# Mutating a Three-Helix Minibinder against a CENP-V/GFA Domain

Trp134 is the most distinctive residue of this site: a broad aromatic side chain on a target helix, with Glu135, Val138 and Leu139 nearby. The target is a CENP-V/GFA domain-containing protein from Protostomia. Around Trp134 lie a greasy strand surface (Val42, Val43, Cys45, Phe129), a polar loop (Tyr100 to Glu107) and the C-terminal Phe143.

Target sequence: MTSEENSNKTEGEEQTPVKLVEITGGCHCGAVRYKAKTIEDVVLCDCNCSICAKKRLNGFVVRKEDFILLQGADNITIYTFNTGQAKHMFCKTCGVQSFYIPRSDPEGYSIMINCVDPGTVKSATKEAFDGRNWEQAVLTKHF

The binder is a 79-residue minibinder with three helices. Helix 3 runs through the middle of the interface, where Phe64, His65, Val68 and Phe69 all meet Trp134. Helix 2 covers Glu135, Leu139 and Phe143, and Arg18 on helix 1 pairs with Asp105.

Starting design: GRIERRFARLRRENIRLREQLIERPRSRRIRRRLIRAAKETARALLEHGDEISAADRDEVDDAFHRAVFTLIQSKAYLQ

The two are predicted to dock like this:
Amino acid sequence: MTSEENSNKTEGEEQTPVKLVEITGGCHCGAVRYKAKTIEDVVLCDCNCSICAKKRLNGFVVRKEDFILLQGADNITIYTFNTGQAKHMFCKTCGVQSFYIPRSDPEGYSIMINCVDPGTVKSATKEAFDGRNWEQAVLTKHF
Amino acid sequence: GRIERRFARLRRENIRLREQLIERPRSRRIRRRLIRAAKETARALLEHGDEISAADRDEVDDAFHRAVFTLIQSKAYLQ
Repeated sequence: MTSEENSNKTEGEEQTPVKLVEITGGCHCGAVRYKAKTIEDVVLCDCNCSICAKKRLNGFVVRKEDFILLQGADNITIYTFNTGQAKHMFCKTCGVQSFYIPRSDPEGYSIMINCVDPGTVKSATKEAFDGRNWEQAVLTKHF
Repeated sequence: GRIERRFARLRRENIRLREQLIERPRSRRIRRRLIRAAKETARALLEHGDEISAADRDEVDDAFHRAVFTLIQSKAYLQ
């Protein structure tokens, strides 16, 4: 039975449970620390928009219910621009941004991969996207 | 008018399919539908995006951008 079955996720694409693991991270000086739950193998959005390029932002999103700020809530400064939908959060002491609230997922946190403690995320794959030209980038992108 | 109704439909489609994909991130069927909706929206914006009100444009843009980022991030669940 096993080897002859061409079974796969055919009709309706059955969903298997997603295994989450705990990660930890924070700023450089230790004043801001968090823990979160995420999948082991993450995909980073490598957007070339102006603020992402200036800060070298590479992140992945977790839901707010899967994120716990362990310390440093009163040691965070927030930067907003344009419509104010994205909220960029930085440690007041060392200036490092270890997470932020992205415009795309306002009920979530984007976790900066470089600020995640070693040994928790198994792999991180970058996906390039031309955020300076959304419509044309979407039309040509192979998702 | 006809253009406004098209954008209203596309906006709703992007929102609904994005929510479905978040709930079922390994669904290839939902993913394909959202890709189609996002590309149709991109095409409509290039052709007719200046023919709707600024408020309607902002709402379509918001739904569209959120759908696109969800598609990019959800690739992790295809592994």

All structures and outcomes below are computed, not measured in a laboratory. Each mutant is made from the best design so far and compared with it.

**Mutant 1.** The mutation is Glu19 to Arg, on helix 1. The old Glu19 has no steady contact with the target, although the loop carrying Asp105 is close by. Predicted binding is essentially unchanged, and the starting design remains the best so far. The new Arg19 finds no steady partner either, while neighboring Arg18 loses its hydrogen bond to the backbone of Ser104. A reversed charge probably matters little while the side chain touches nothing.

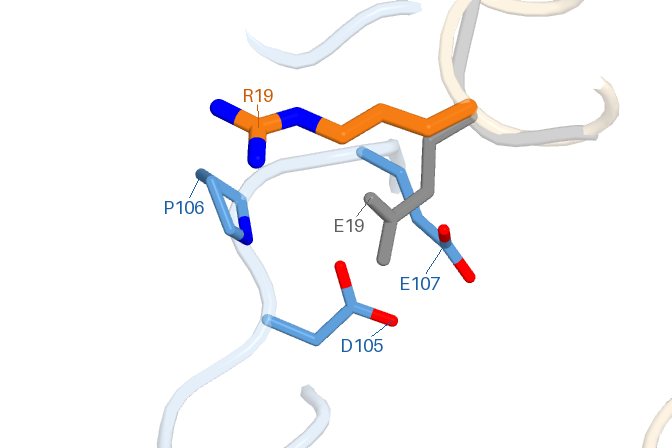
Glu19 to Arg, with the old side chain in gray, the new one in orange and target residues Asp105, Pro106 and Glu107 in blue. In every panel, a dashed line is a polar contact in that particular model; some don't hold up in repeat predictions, and the text doesn't count them.

**Mutant 2.** The mutation is Arg66 to His, on helix 3. Arg66 rests against the target's Ser104 and Pro106. The predicted effect is positive, and His66 is carried forward. It now lies against Tyr100, and on helix 1 Ile15 and Glu19 come up against Asp105, Glu19 as an unfavorable like charge. Arg18 and Phe69 lose their contacts with Ser104. A likely reason for the gain is that the flat aromatic ring of histidine suits the ring of Tyr100.

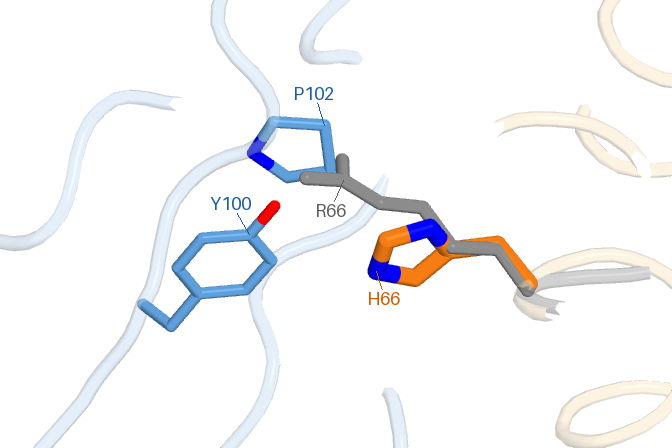
Arg66 to His, shown with target residues Tyr100 and Pro102.

**Mutant 3.** Two mutations come together on helix 3: Asp58 to Glu and Asp62 to Thr. Asp58 only grazes the target's Asn82 and Thr83, and Asp62 has no steady contact. Computed binding goes down, so neither mutation is kept. This is despite new hydrogen bonds from Glu58 to Gln85 and from Thr62 to Arg103. Ile15 and Glu19 lose their contacts with Asp105. The local contacts do not explain the result, and this mutant alone cannot say which mutation is responsible.

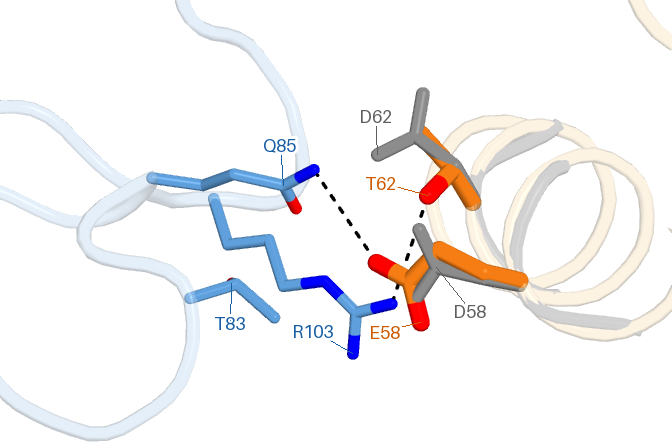
Asp58 to Glu and Asp62 to Thr, shown with target residues Thr83, Gln85 and Arg103.

**Mutant 4.** The mutation is Asp62 to Phe. As before, Asp62 has no steady contact in the best design so far, though the target's positively charged Arg103 is near. The mutation is predicted to impair binding severely, and Asp62 stays. Phe62 does lie against Arg103, but Ile15 and Glu19 again lose Asp105. The likely problem is that a large greasy ring replaces a negative charge beside a positive one.

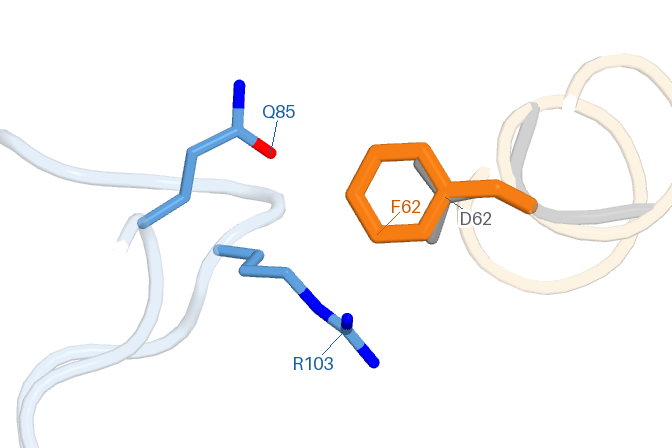
Asp62 to Phe, shown with target residues Gln85 and Arg103.

**Mutant 5.** The mutation is His65 to Trp, at the center of helix 3. His65 rests against the target's Trp134. Predicted binding is greatly reduced, and His65 is retained. Trp65 touches more of the target than histidine does, reaching Arg103 and Ser104 as well as Trp134, yet helix 1 loses its contacts with Asp105. Size is the probable cause: the larger ring seems to cost more elsewhere than it gains locally.

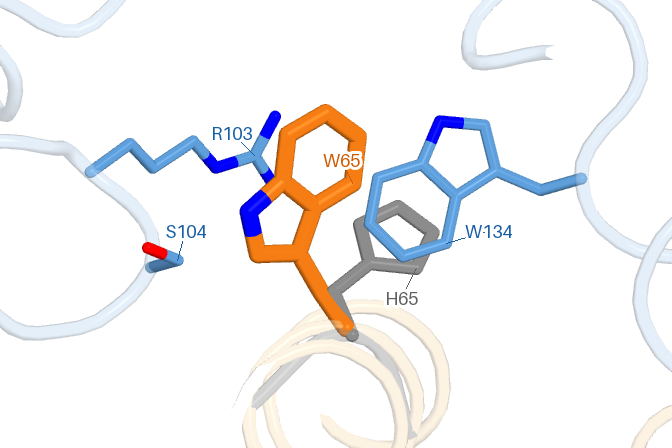
His65 to Trp, shown with target residues Arg103, Ser104 and Trp134.

**Mutant 6.** The mutation is Asp58 to Asn, a change of charge with almost no change of size. Asp58 lightly touches Asn82 and Thr83 on the target. Computed binding goes down by a large margin, and the mutation is dropped. The whole binder shifts in its predicted pose, leaving Asn58 with only a fleeting contact with Arg103. Loss of the negative charge may contribute, but the contacts show no charged partner for Asp58 that would confirm it.

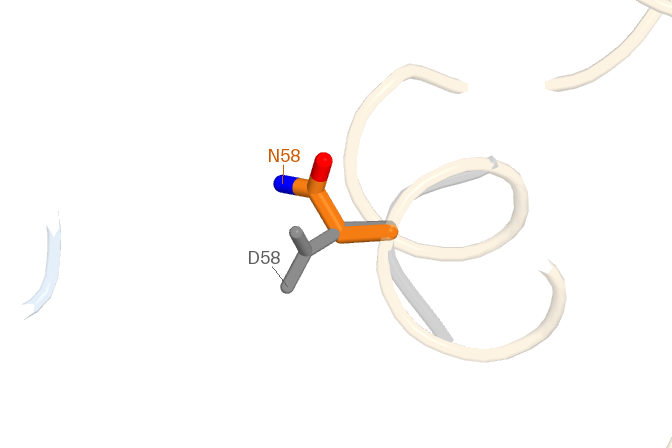
Asp58 to Asn, with no target residue close enough to be drawn.

**Mutant 7.** The mutation is Tyr77 to Met, near the end of helix 3. Tyr77 lies against the target's Val18 and Ile39. The predicted effect is strongly negative, and Tyr77 stays. Met77 still meets the same two residues, so its own contacts do not account for the drop. Farther away, Ile15 and Glu19 no longer lie against Asp105, and Ile22 leaves Val61. What methionine lacks is the aromatic ring, which may be what counts here.

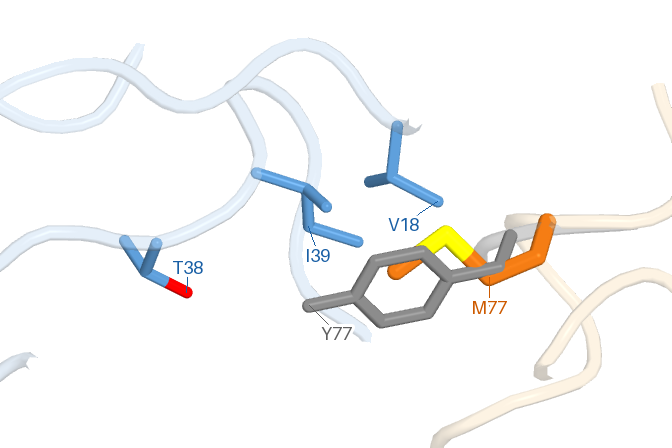
Tyr77 to Met, shown with target residues Val18, Thr38 and Ile39.

**Mutant 8.** The mutation is Arg24 to Glu, in the loop after helix 1. Arg24 makes only a marginal contact with the target's Glu14. Predicted binding is about the same, and the best design so far keeps Arg24. Glu24 has no steady contact, and Lys39 no longer rests against Leu139. The likely reading is that this side chain, at the edge of the interface, contributes little in either form.

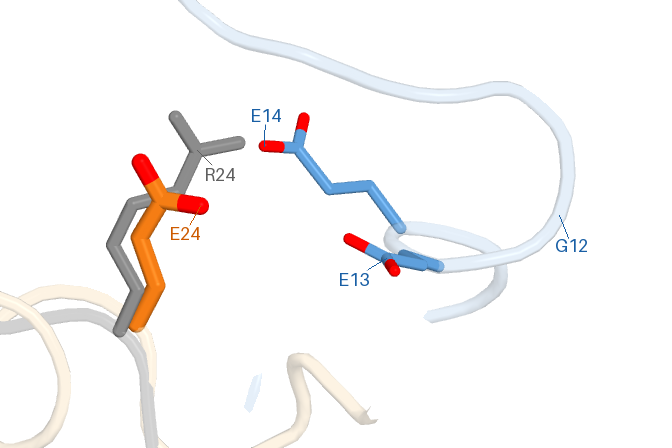
Arg24 to Glu, shown with target residues Gly12, Glu13 and Glu14.

**Mutant 9.** The mutation is Tyr77 to Lys, at the position that meets Val18 and Ile39. It is predicted to diminish binding greatly, so tyrosine is kept once more. Lys77 has no steady contact with the target, and Ile15 and Glu19 lose Asp105 as well. Here a reason is easier to suggest: a charged side chain is a poor match for the greasy pair of valine and isoleucine.

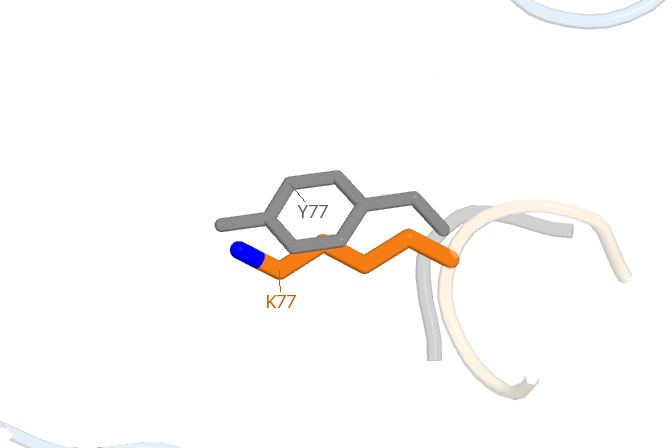
Tyr77 to Lys, with no target residue close enough to be drawn.

**Mutant 10.** The mutation is Asp58 to Glu, this time alone. Asp58 grazes Asn82 and Thr83 on the target. Predicted binding is improved, and Glu58 joins His66 in the best design so far. It hydrogen-bonds to Thr83, both side chain and backbone, and rests against Thr83 and Gln85, while Asp62 now touches Ser104. Glutamate keeps the charge and is longer, which probably lets it reach this loop. Mutant 3 had the same background plus Thr62, so the comparison points to Asp62 to Thr as the harmful partner there.

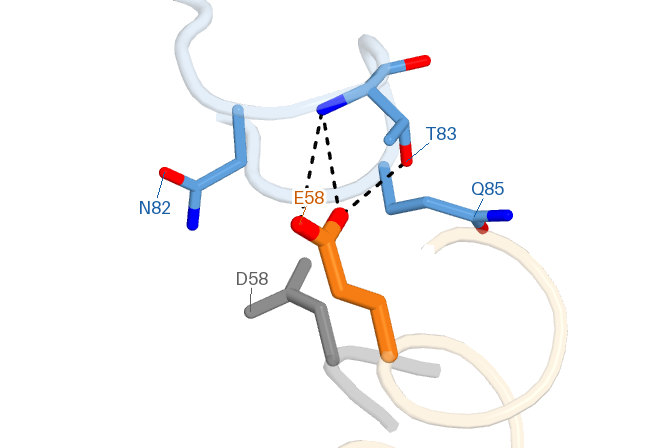
Asp58 to Glu, shown with target residues Asn82, Thr83 and Gln85.

**Mutant 11.** The mutation is His65 to Gln, again opposite the target's Trp134. Computed binding falls far below that of the best design so far, and His65 remains. Gln65 still lies against Trp134, and Asp62 even gains a salt bridge with Arg103, but Ile15 loses both Ser104 and Asp105. Glutamine is polar and has no ring, so it is probably a weaker partner for tryptophan.

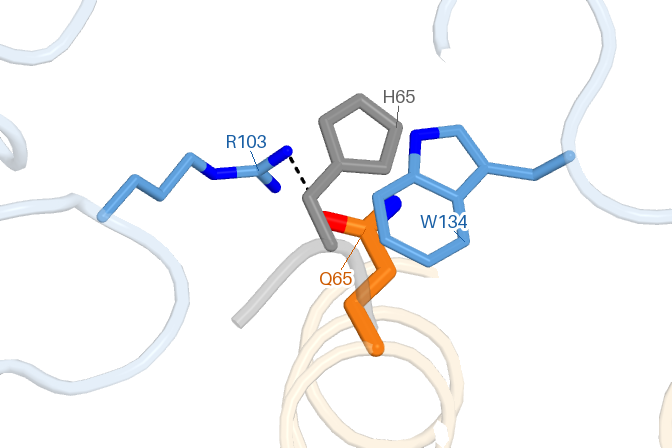
His65 to Gln, shown with target residues Arg103 and Trp134.

**Mutant 12.** The mutation is Ile22 to Trp, on helix 1. Ile22 sits against the target's Val61 and Arg63. The mutation is predicted to impair binding, and isoleucine is kept. Trp22 holds both contacts and adds Val62, but Glu58 no longer rests against Gln85 and His66 loses a hydrogen bond to Tyr100. The added bulk may disturb an arrangement that already fits.

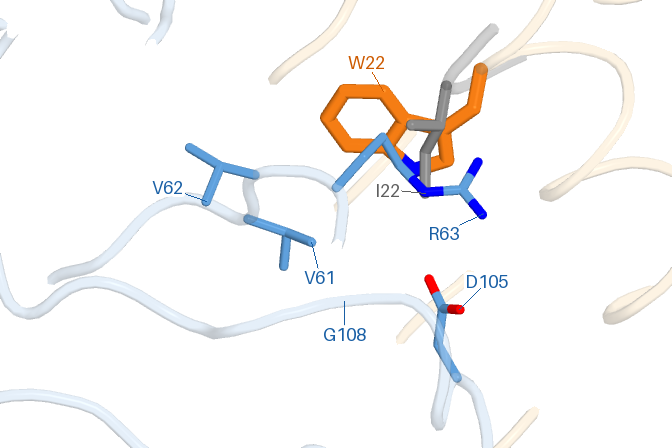
Ile22 to Trp, shown with target residues Val61, Val62, Arg63, Asp105 and Gly108.

**Mutant 13.** The mutation is Ala42 to Leu, on helix 2. Ala42 is a small residue set against Glu135, Val138 and Leu139 of the target's helix. Predicted binding is drastically reduced, and alanine stays. The model no longer settles on a trustworthy placement of the binder, so no new contacts can be read from it. Leucine is just as greasy but larger, which suggests there is little spare room here.

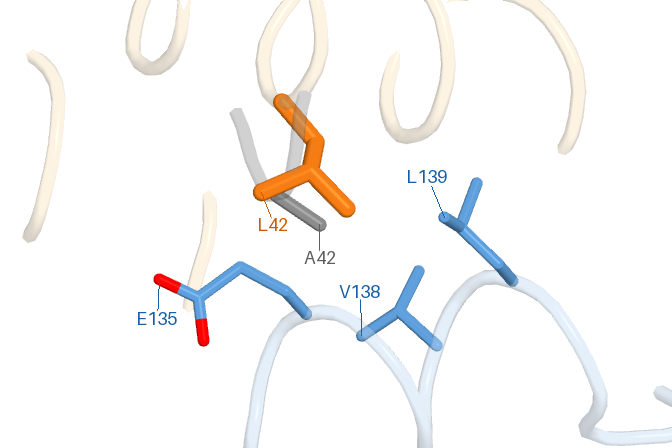
Ala42 to Leu, shown with target residues Glu135, Val138 and Leu139.

**Mutant 14.** The mutation is Ile72 to Trp, on helix 3. Ile72 nestles among the target's Cys45, Glu127, Phe129, Lys141 and Phe143. The predicted effect is negative, and large, so Ile72 is retained. Trp72 keeps Cys45 and Phe129 and adds Ala128, but it gives up Glu127, Lys141 and Phe143. The ring is probably too big for a spot that isoleucine fills well.

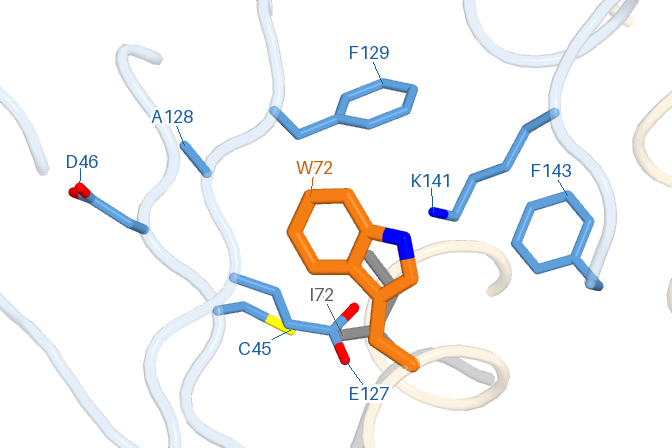
Ile72 to Trp, shown with target residues Cys45, Asp46, Glu127, Ala128, Phe129, Lys141 and Phe143.

**Mutant 15.** Two mutations are combined: Arg26 to Leu, in the loop before helix 2, and His65 to Arg. Arg26 hydrogen-bonds to the backbone of the target's Thr16 and rests against Val18, while His65 faces Trp134. Together they are predicted to diminish binding greatly, and neither is kept. Leu26 touches Glu14 and Val18 but loses the hydrogen bond, as a greasy side chain must. Arg65 still meets Trp134. The share of each mutation cannot be separated.

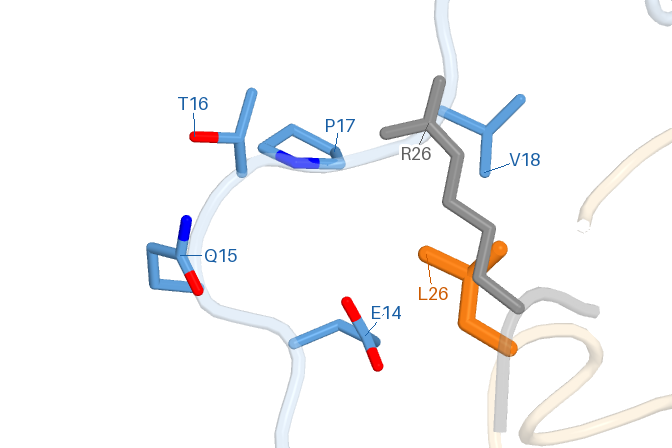
Arg26 to Leu, shown with target residues Glu14, Gln15, Thr16, Pro17 and Val18.

**Mutant 16.** Two mutations are combined: Glu19 to Arg and Gln73 to Ser. Glu19 now lies against Asp105, an unfavorable pairing of like charges. Gln73 hydrogen-bonds to the backbone of Gly59 and Val61 and touches Phe60. Together they are predicted to boost binding, and both are carried forward. Arg19 forms a salt bridge with Asp105 and also reaches Glu107; Ser73 keeps the bond to Val61's backbone. Replacing repulsion with attraction is a plausible reason, but the pair hides each mutation's share. Arginine at 19 made no difference in mutant 1, where it touched nothing.

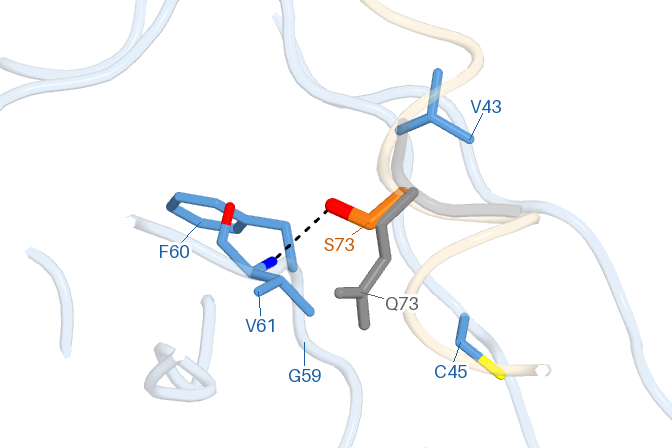
Gln73 to Ser, shown with target residues Val43, Cys45, Gly59, Phe60 and Val61.

The overall best design is mutant 16. It differs from the start by Glu19 to Arg, Asp58 to Glu, Arg66 to His and Gln73 to Ser, and its predicted binding is far better than that of the starting design.

Final design: GRIERRFARLRRENIRLRRQLIERPRSRRIRRRLIRAAKETARALLEHGDEISAADREEVDDAFHHAVFTLISSKAYLQ

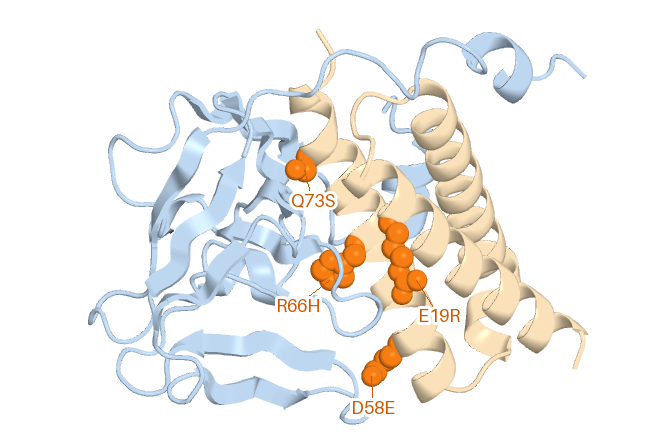
The whole final complex, with the target in pale blue, the binder in pale orange and the side chains that differ from the start as orange spheres.

## What this target wants from a binder

The predictions favor a helix 3 that is tailored rather than bulky. Facing Trp134, they favor histidine at 65: tryptophan and glutamine both do far worse, and arginine does too, though only alongside another mutation. Position 77 wants tyrosine against Val18 and Ile39, since neither methionine nor lysine replaces it. Position 72 wants isoleucine, and a small aromatic such as histidine suits 66, beside Tyr100.

Fit also governs the other helices. Alanine at 42 and isoleucine at 22 are favored over the larger residues tried there.

Charge matters around the loops. Glutamate at 58 is favored near Thr83 and Gln85, whereas asparagine is not. Aspartate at 62 is favored near Arg103 and Ser104; phenylalanine is much worse, and threonine appears harmful beside Glu58. Arginine at 19 can pair with Asp105, but its benefit is seen only together with serine at 73, so credit for either stays open. Position 24 tolerates a change of charge in the one background tried, and the value of Arg26 is unresolved.

What to avoid, on these predictions, is extra bulk where a small side chain already fits, a charge against the greasy strand residues, and the assumption that more contacts mean better binding.